The binder covered a surface of the ribosomal silencing factor RsfS, from Candidatus Stercoripulliclostridium, where hydrophobic and acidic side chains on a β-sheet met an exposed loop and a helix near the C-terminus. All structures and outcomes here came from computational prediction, not measurement, and real binding may differ.

Target sequence: MEALALTELIYKVLDDKQGGDIEVVELGQSEIADYFVIATGKNFNHVRALAEEVEDKLAAQGVLATRREGLREGRWVVIDYDNVIVHIFSADTREFYCLEKLWKSRNTKSASDSKSE

Starting minibinder sequence: SEEERRFERLYEEAERVEEEIERVREAARRGDPEAKREYRRLLIRYLRLVSKLLPPGELEEIQREAFEEAPPNDFDEGARIMIEKFREYFRRRR

This is the structural model for those sequences.
Amino acid sequence: MEALALTELIYKVLDDKQGGDIEVVELGQSEIADYFVIATGKNFNHVRALAEEVEDKLAAQGVLATRREGLREGRWVVIDYDNVIVHIFSADTREFYCLEKLWKSRNTKSASDSKSE
Amino acid sequence: SEEERRFERLYEEAERVEEEIERVREAARRGDPEAKREYRRLLIRYLRLVSKLLPPGELEEIQREAFEEAPPNDFDEGARIMIEKFREYFRRRR
Repeated sequence: MEALALTELIYKVLDDKQGGDIEVVELGQSEIADYFVIATGKNFNHVRALAEEVEDKLAAQGVLATRREGLREGRWVVIDYDNVIVHIFSADTREFYCLEKLWKSRNTKSASDSKSE
Repeated sequence: SEEERRFERLYEEAERVEEEIERVREAARRGDPEAKREYRRLLIRYLRLVSKLLPPGELEEIQREAFEEAPPNDFDEGARIMIEKFREYFRRRR
């Protein structure tokens, strides 16, 4: 189920909370995880709000993060769900970490890079 | 100078994290769940440290170059090449 279904749930939560440039990256045969889900917040408060909403909605479904990092700074939040890793960047930090560009999946994603402006 | 000492402390920490990445990578490749979690943590920590040591444009460029050199669909090899490029960058600047 569970990695792809979890990814789709996270995508919807981020989209409903107006996360920018949401990308799903399928990692294939990676030692890291099955998927990254990457989103952009407009500012520190929005990044924190996105992260908290993901955790709240997933917890309501009985899914708890193994680890969360970076929430206090609000520049790059990582929420670790083992097979799915959520990355939420501030806009200026997103350009430093070209995670979606580092991996070009053949699977089509619904989010678009062009919306982050 | 204070800036040089801060740089050296961050660089030394990045080197220690890099060494831990190398130690845990083997167990992670064998599928050890705890090693995979630690590998993720260390890689993220490494990137956070390196981001304090480079200008934003250079960080992005090195990342892009590494993953363009890596085989397609091989994130872990891209990450390995990226770490090598950061190491080379810092050697030239010391």

In the 94-residue starting design, helix 2 lay across the target's sheet, helix 3 reached toward its helix, and helix 4 met its loop. Each mutant was made from the best design so far, called the template. Residues belong to the binder unless marked as the target's.

Leu43→Arg was predicted to be harmful. This helix 2 leucine had only grazed target Ile32, yet the mutant could not be placed reliably. A long, charged side chain may have been hard to fit beside that hydrophobic residue.

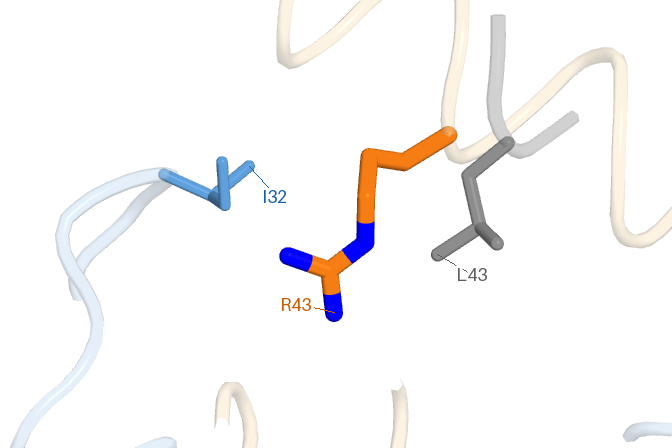
Leu43→Arg is shown beside target Ile32, with the old side chain gray, the new one orange and the target blue. Here and below, any dashes link polar atoms that lie close in one sampled model; only those that persist from model to model count as bonds in the text.

Arg48→Asp + Pro56→Ile + Phe67→Leu + Phe75→Ile was a poorer predicted binder, with no dependable pose. Arg48 had formed a salt bridge with target Glu69, while Pro56, Phe67 and Phe75 had made hydrophobic contacts, the last with target Leu27, Ile32 and Phe36. Charge reversal and the loss of two aromatic rings were both plausible causes.

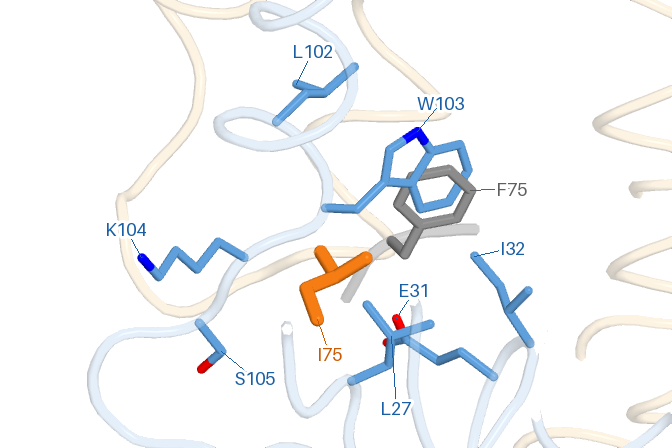
Phe75→Ile is shown among target Leu27, Ile32, Leu102 and Trp103.

Arg48→Ala + Arg64→Leu was predicted to be harmless, but brought no gain and was not kept. Arg48 gave up its contacts with target Glu69 and Trp76, and the binder adopted a different pose, with Ala48 against target Phe36 and Leu64 against target Glu73. That rearrangement left the arginine's worth in the original pose unresolved.

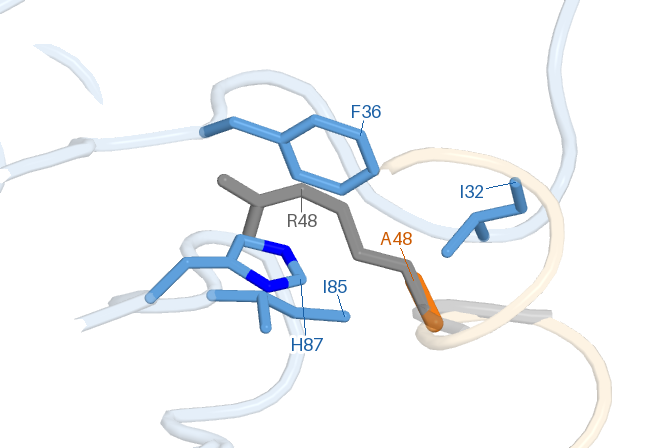
Arg48→Ala appears near target Phe36 and Ile85, with the old binder laid onto the new pose.

Lys36→Tyr was predicted to destabilize the complex. The helix 2 lysine had only brushed target Glu31, and the mutant's placement was uncertain. A flexible, positive side chain perhaps suited this acidic edge better than a bulky ring.

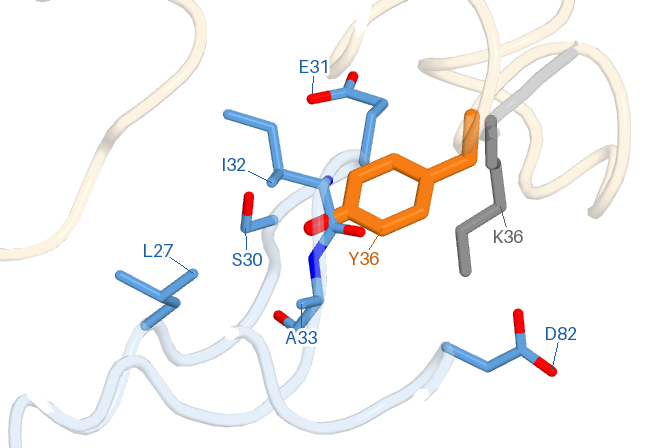
Lys36→Tyr is overlaid on the earlier pose near target Glu31 and Ile32.

Phe67→Asp made a poorer predicted binder. The helix 3 phenylalanine had rested on target Leu102, and no convincing complex formed with aspartate, probably because a small, charged group could not cover a leucine as the ring had.

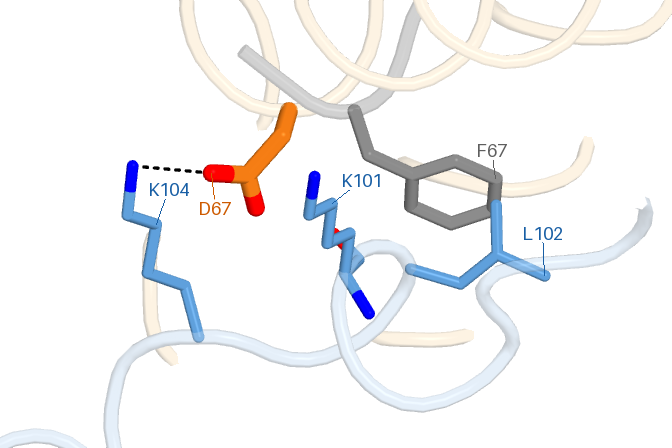
Phe67→Asp is shown with target Lys101, Leu102 and Lys104.

Glu18→Ser was predicted to be helpful, and this mutant became the template. Neither residue at this helix 1 position made a steady contact with the target, so the interface did not explain the gain.

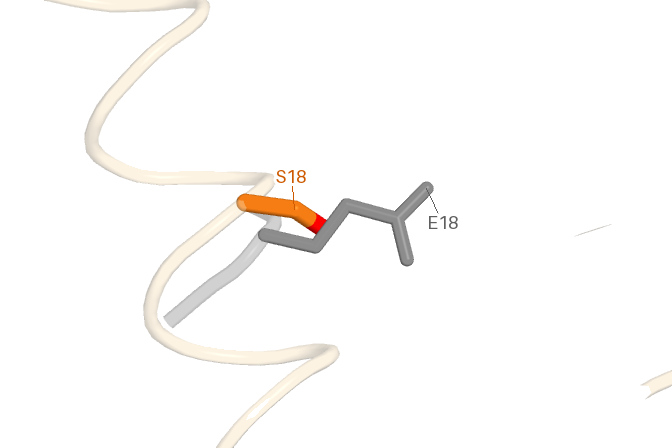
Glu18→Ser is shown with no target residue close enough to draw.

Arg29→Gln + Lys36→Tyr + Arg41→Met + Asp74→Pro was predicted to be very harmful and left the pose unresolved. Arg29 and Lys36 had lightly touched target Glu31, Arg41 had lain against target Arg67 despite their like charges, and Asp74 had no steady partner. Tyr36 had already been unfavorable alone, and the other mutations' shares could not be separated.

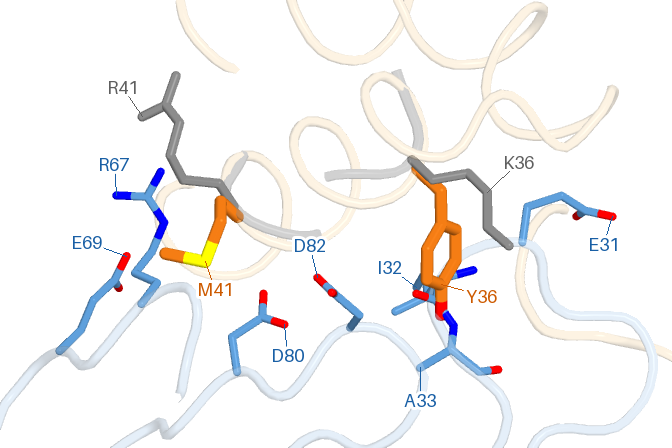
Arg41→Met and Lys36→Tyr are overlaid on the earlier pose near target Arg67 and Glu31.

Ser51→Val gave a poorer predicted binder. In this template the helix 2 serine had no steady target contact, whereas valine packed against target Phe96 and the pose shifted. The new hydrophobic contact may have come at the expense of fit elsewhere.

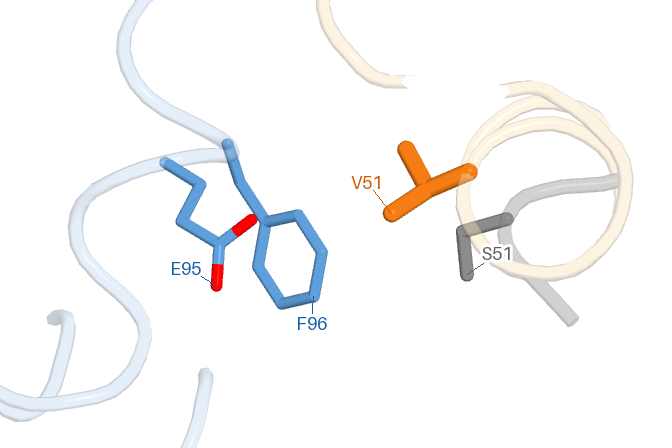
Ser51→Val is shown beside target Glu95 and Phe96.

Tyr39→Arg + Asp76→Arg was predicted to destabilize the complex severely. Tyr39 had packed against target Ile32, and Asp76 had hydrogen-bonded to the backbone of target Glu31. No reliable pose remained, possibly because two holds on the same loop were disturbed together.

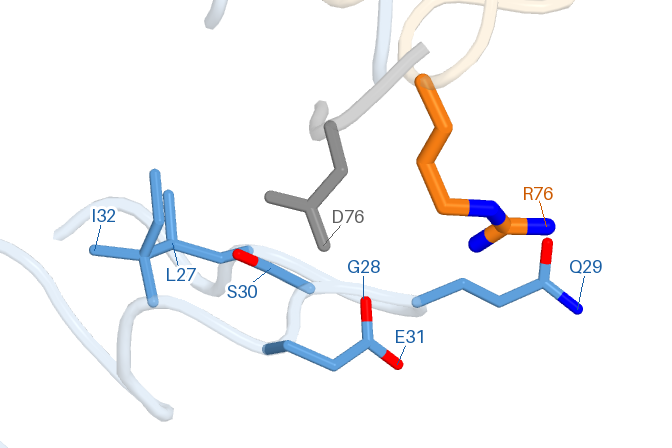
Asp76→Arg is overlaid on the earlier pose near target Ser30 and Glu31.

Arg37→Leu + Phe75→Leu was a far poorer predicted binder and could not be placed with confidence. Arg37 had no steady partner in this template, while Phe75 on helix 4 had nestled among target Ile32, Phe36 and Trp103. Losing that ring seemed the likelier cause, though it was not tested alone.

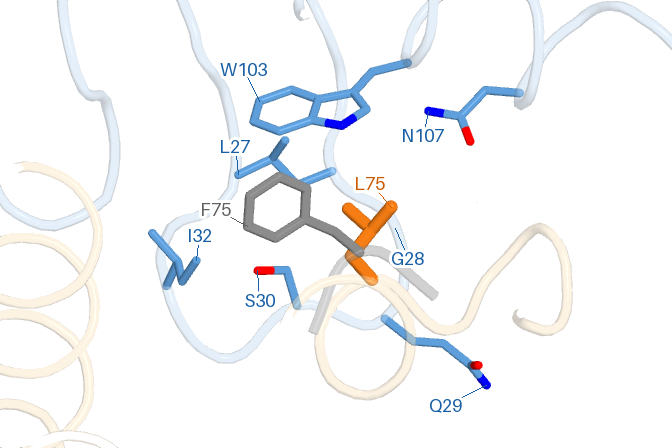
Phe75→Leu is overlaid on the earlier pose near target Leu27, Ile32 and Trp103.

Arg40→His was predicted to be very harmful. From helix 2, arginine had formed salt bridges with target Asp80 and Asp82, hydrogen-bonded to the backbone of target Ile32 and packed against target Ile32 and Ile85. Histidine, shorter and mostly neutral, presumably could not sustain this network, and the pose became uncertain.

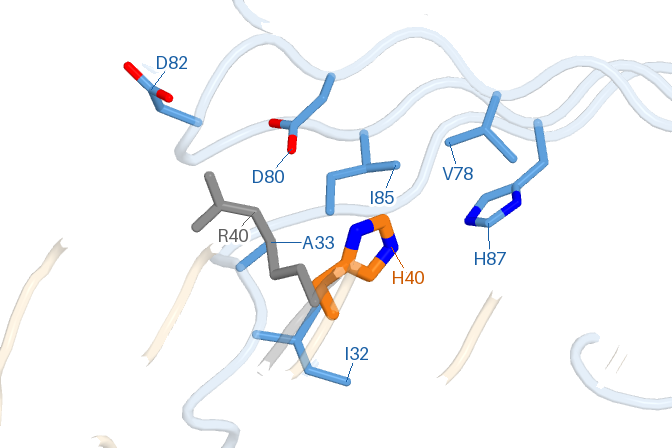
Arg40→His is shown among target Ile32, Asp80, Asp82 and Ile85.

Gln63→Ala was predicted to be harmless, and the template stayed as it was. On helix 3, alanine packed against target Leu102, which glutamine had only skimmed. Other contacts appeared, including Phe67 with target Arg106, without a net benefit.

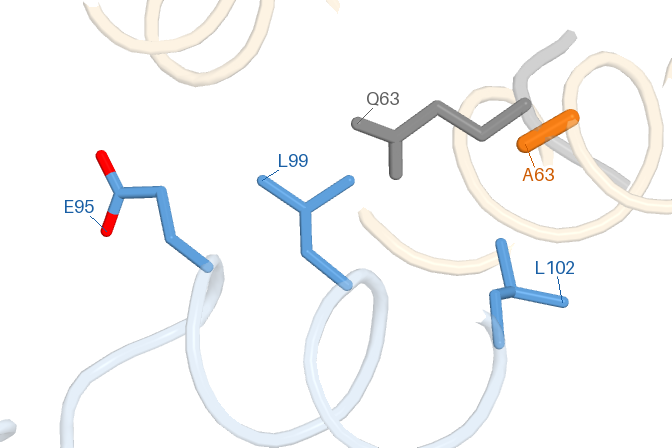
Gln63→Ala is shown with target Glu95, Leu99 and Leu102.

Arg40→Asn produced a far poorer predicted binder, again without a trustworthy pose. Asparagine could offer hydrogen bonds, but its failure alongside histidine's suggested that target Asp80 and Asp82 called for arginine's reach and positive charge.

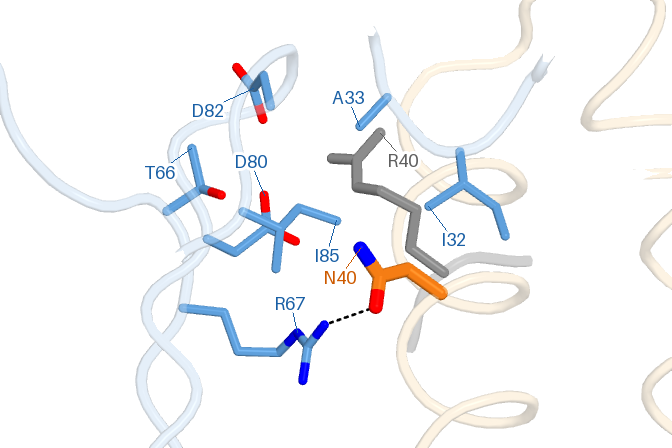
Arg40→Asn is shown among target Ile32, Asp80 and Asp82.

Tyr39→Lys + Ala79→Leu was predicted to stabilize the complex greatly, and both mutations joined the template. Lys39 kept the packing against target Ile32 and added a salt bridge with target Glu31. Leu79 on helix 4 reached target Ile32, where alanine had made no steady contact, and Phe75 gained a contact with target Leu27. The pair seemed to match the loop's adjacent acidic and hydrophobic residues, though neither mutation was isolated.

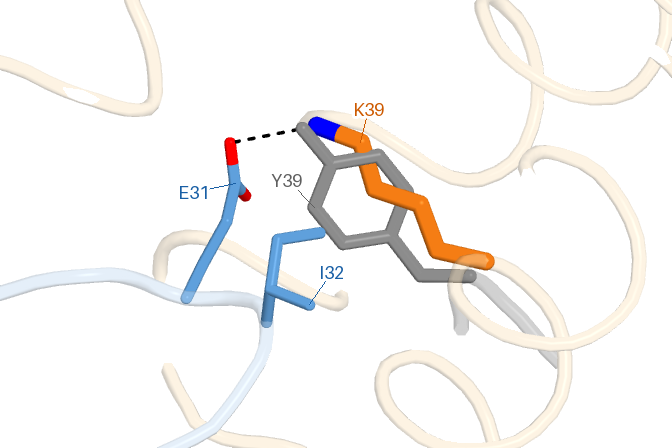
Tyr39→Lys is shown beside target Glu31 and Ile32.

Arg37→Ala + Arg45→Glu + Val50→Ile + Ser51→Val was a better predicted binder and became the template. Arg37 lost a contact with target Thr66, and Ser51 lost the hydrogen bond to target Tyr97 that it made in the preceding template. None of the new helix 2 residues steadily touched the target, so the gain had no clear explanation, although Gln63 now rested on target Leu102. Val51, unfavorable alone earlier, was tolerated in this setting.

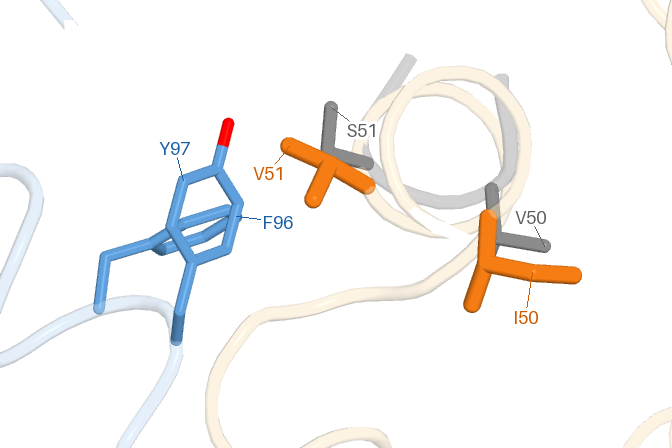
Ser51→Val and Val50→Ile are shown near target Phe96 and Tyr97.

Ala37→Gly + Val51→Gln + Phe67→Leu + Asp76→Leu was predicted to be very harmful. The pose shifted, with Gln51 meeting target Trp76 and Leu67 still touching target Leu102. Leu76 lost aspartate's hydrogen bonds to target Ser30 and Glu31, and the salt bridges from Lys39 to target Glu31 and from Arg48 to target Glu69 broke. These polar losses probably outweighed the new packing.

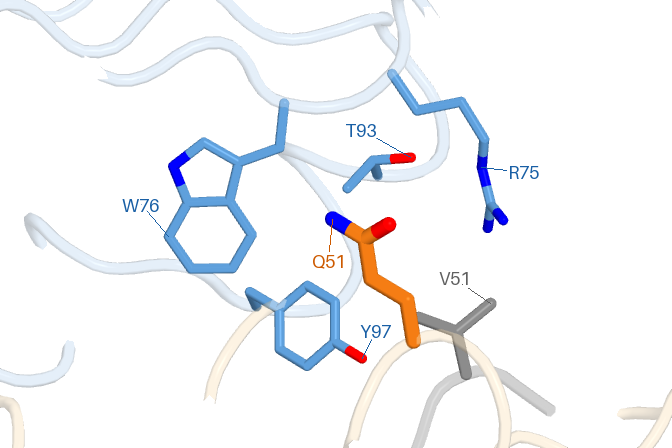
Val51→Gln appears near target Trp76 and Tyr97, with the old binder laid onto the new pose.

Ala70→Glu was predicted to destabilize the complex. This loop position, previously without a steady partner, gained a salt bridge with target Arg106, while Gln63 lost its packing against target Leu102. A salt bridge exposed to water often contributes little, which may have made this a poor exchange.

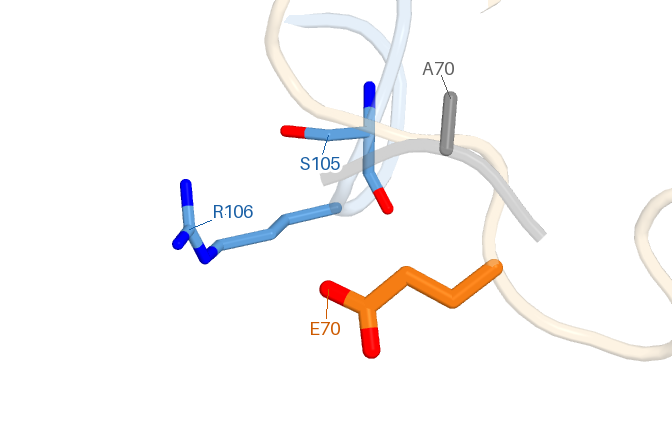
Ala70→Glu appears near target Ser105 and Arg106, with the old binder laid onto the new pose.

Leu59→Asp + Glu60→His + Arg64→Tyr + Glu68→Leu was a far poorer predicted binder. None of these helix 3 positions had steadily touched the target in the template, and now His60 met target Cys98 and Tyr64 met target Leu102. The contacts did not explain the loss, though replacing a leucine with aspartate may have weakened the binder's own fold.

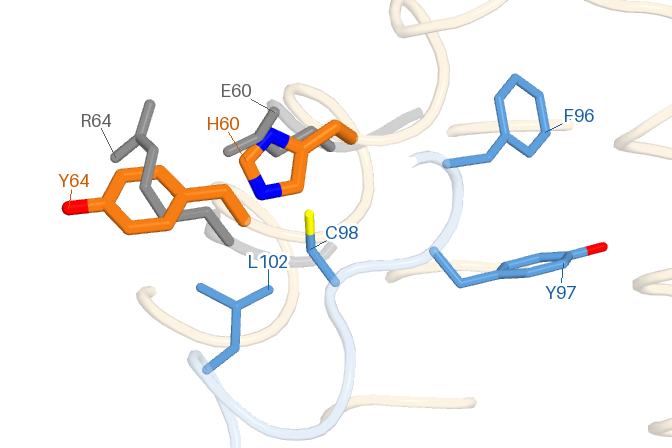
Glu60→His and Arg64→Tyr are shown near target Cys98 and Leu102.

Lys39→Glu + Gln63→Arg + Glu68→Met + Pro72→Val was predicted to destabilize the complex severely, leaving no credible pose. Lys39 had paired with target Glu31 and Gln63 had rested on target Leu102, while the other two made little or no contact. Repulsion between Glu39 and target Glu31 was a plausible contributor.

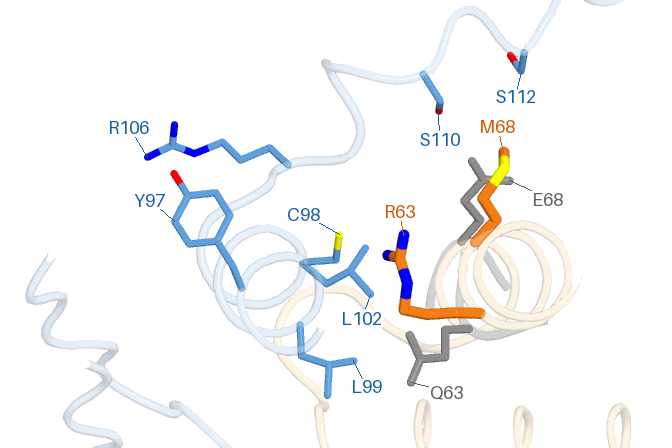
Gln63→Arg and Glu68→Met are shown near target Leu102 and Arg106.

The best design carried Glu18→Ser + Arg37→Ala + Tyr39→Lys + Arg45→Glu + Val50→Ile + Ser51→Val + Ala79→Leu. It was a far better predicted binder than the start, with a confidently modelled interface.

Final sequence: SEEERRFERLYEEAERVSEEIERVREAARRGDPEAKAEKRRLLIEYLRLIVKLLPPGELEEIQREAFEEAPPNDFDEGLRIMIEKFREYFRRRR

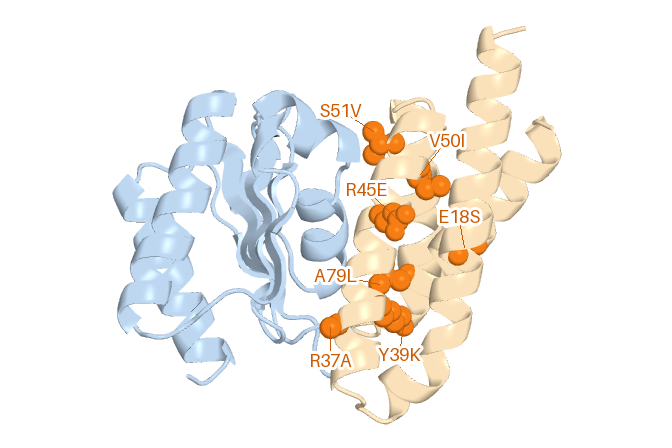
The final complex is shown with the target pale blue, the binder pale orange and the side chains changed from the start as orange spheres.

The predictions favored arginine at position 40, reaching target Asp80 and Asp82, and a mixed polar and hydrophobic grip on the target's loop. That grip came from Lys39 paired with target Glu31, Leu79 against target Ile32, and Asp76 hydrogen-bonded to target Ser30 and the Glu31 backbone. Aromatic rings covered hydrophobic patches, Phe75 on target Leu27, Phe36 and Trp103, and Phe67 on target Leu102. Across the sheet, Ile44, Leu47 and Arg48 packed against target Trp76, with Arg48 also bridging to target Glu69.

The predictions disfavored shorter, neutral residues at 40, arginine at 43, tyrosine at 36 and acids at 67 or 70, as well as every combination that replaced Phe75 or Asp76. New contacts at the rim did not pay when the pose shifted or existing packing was lost.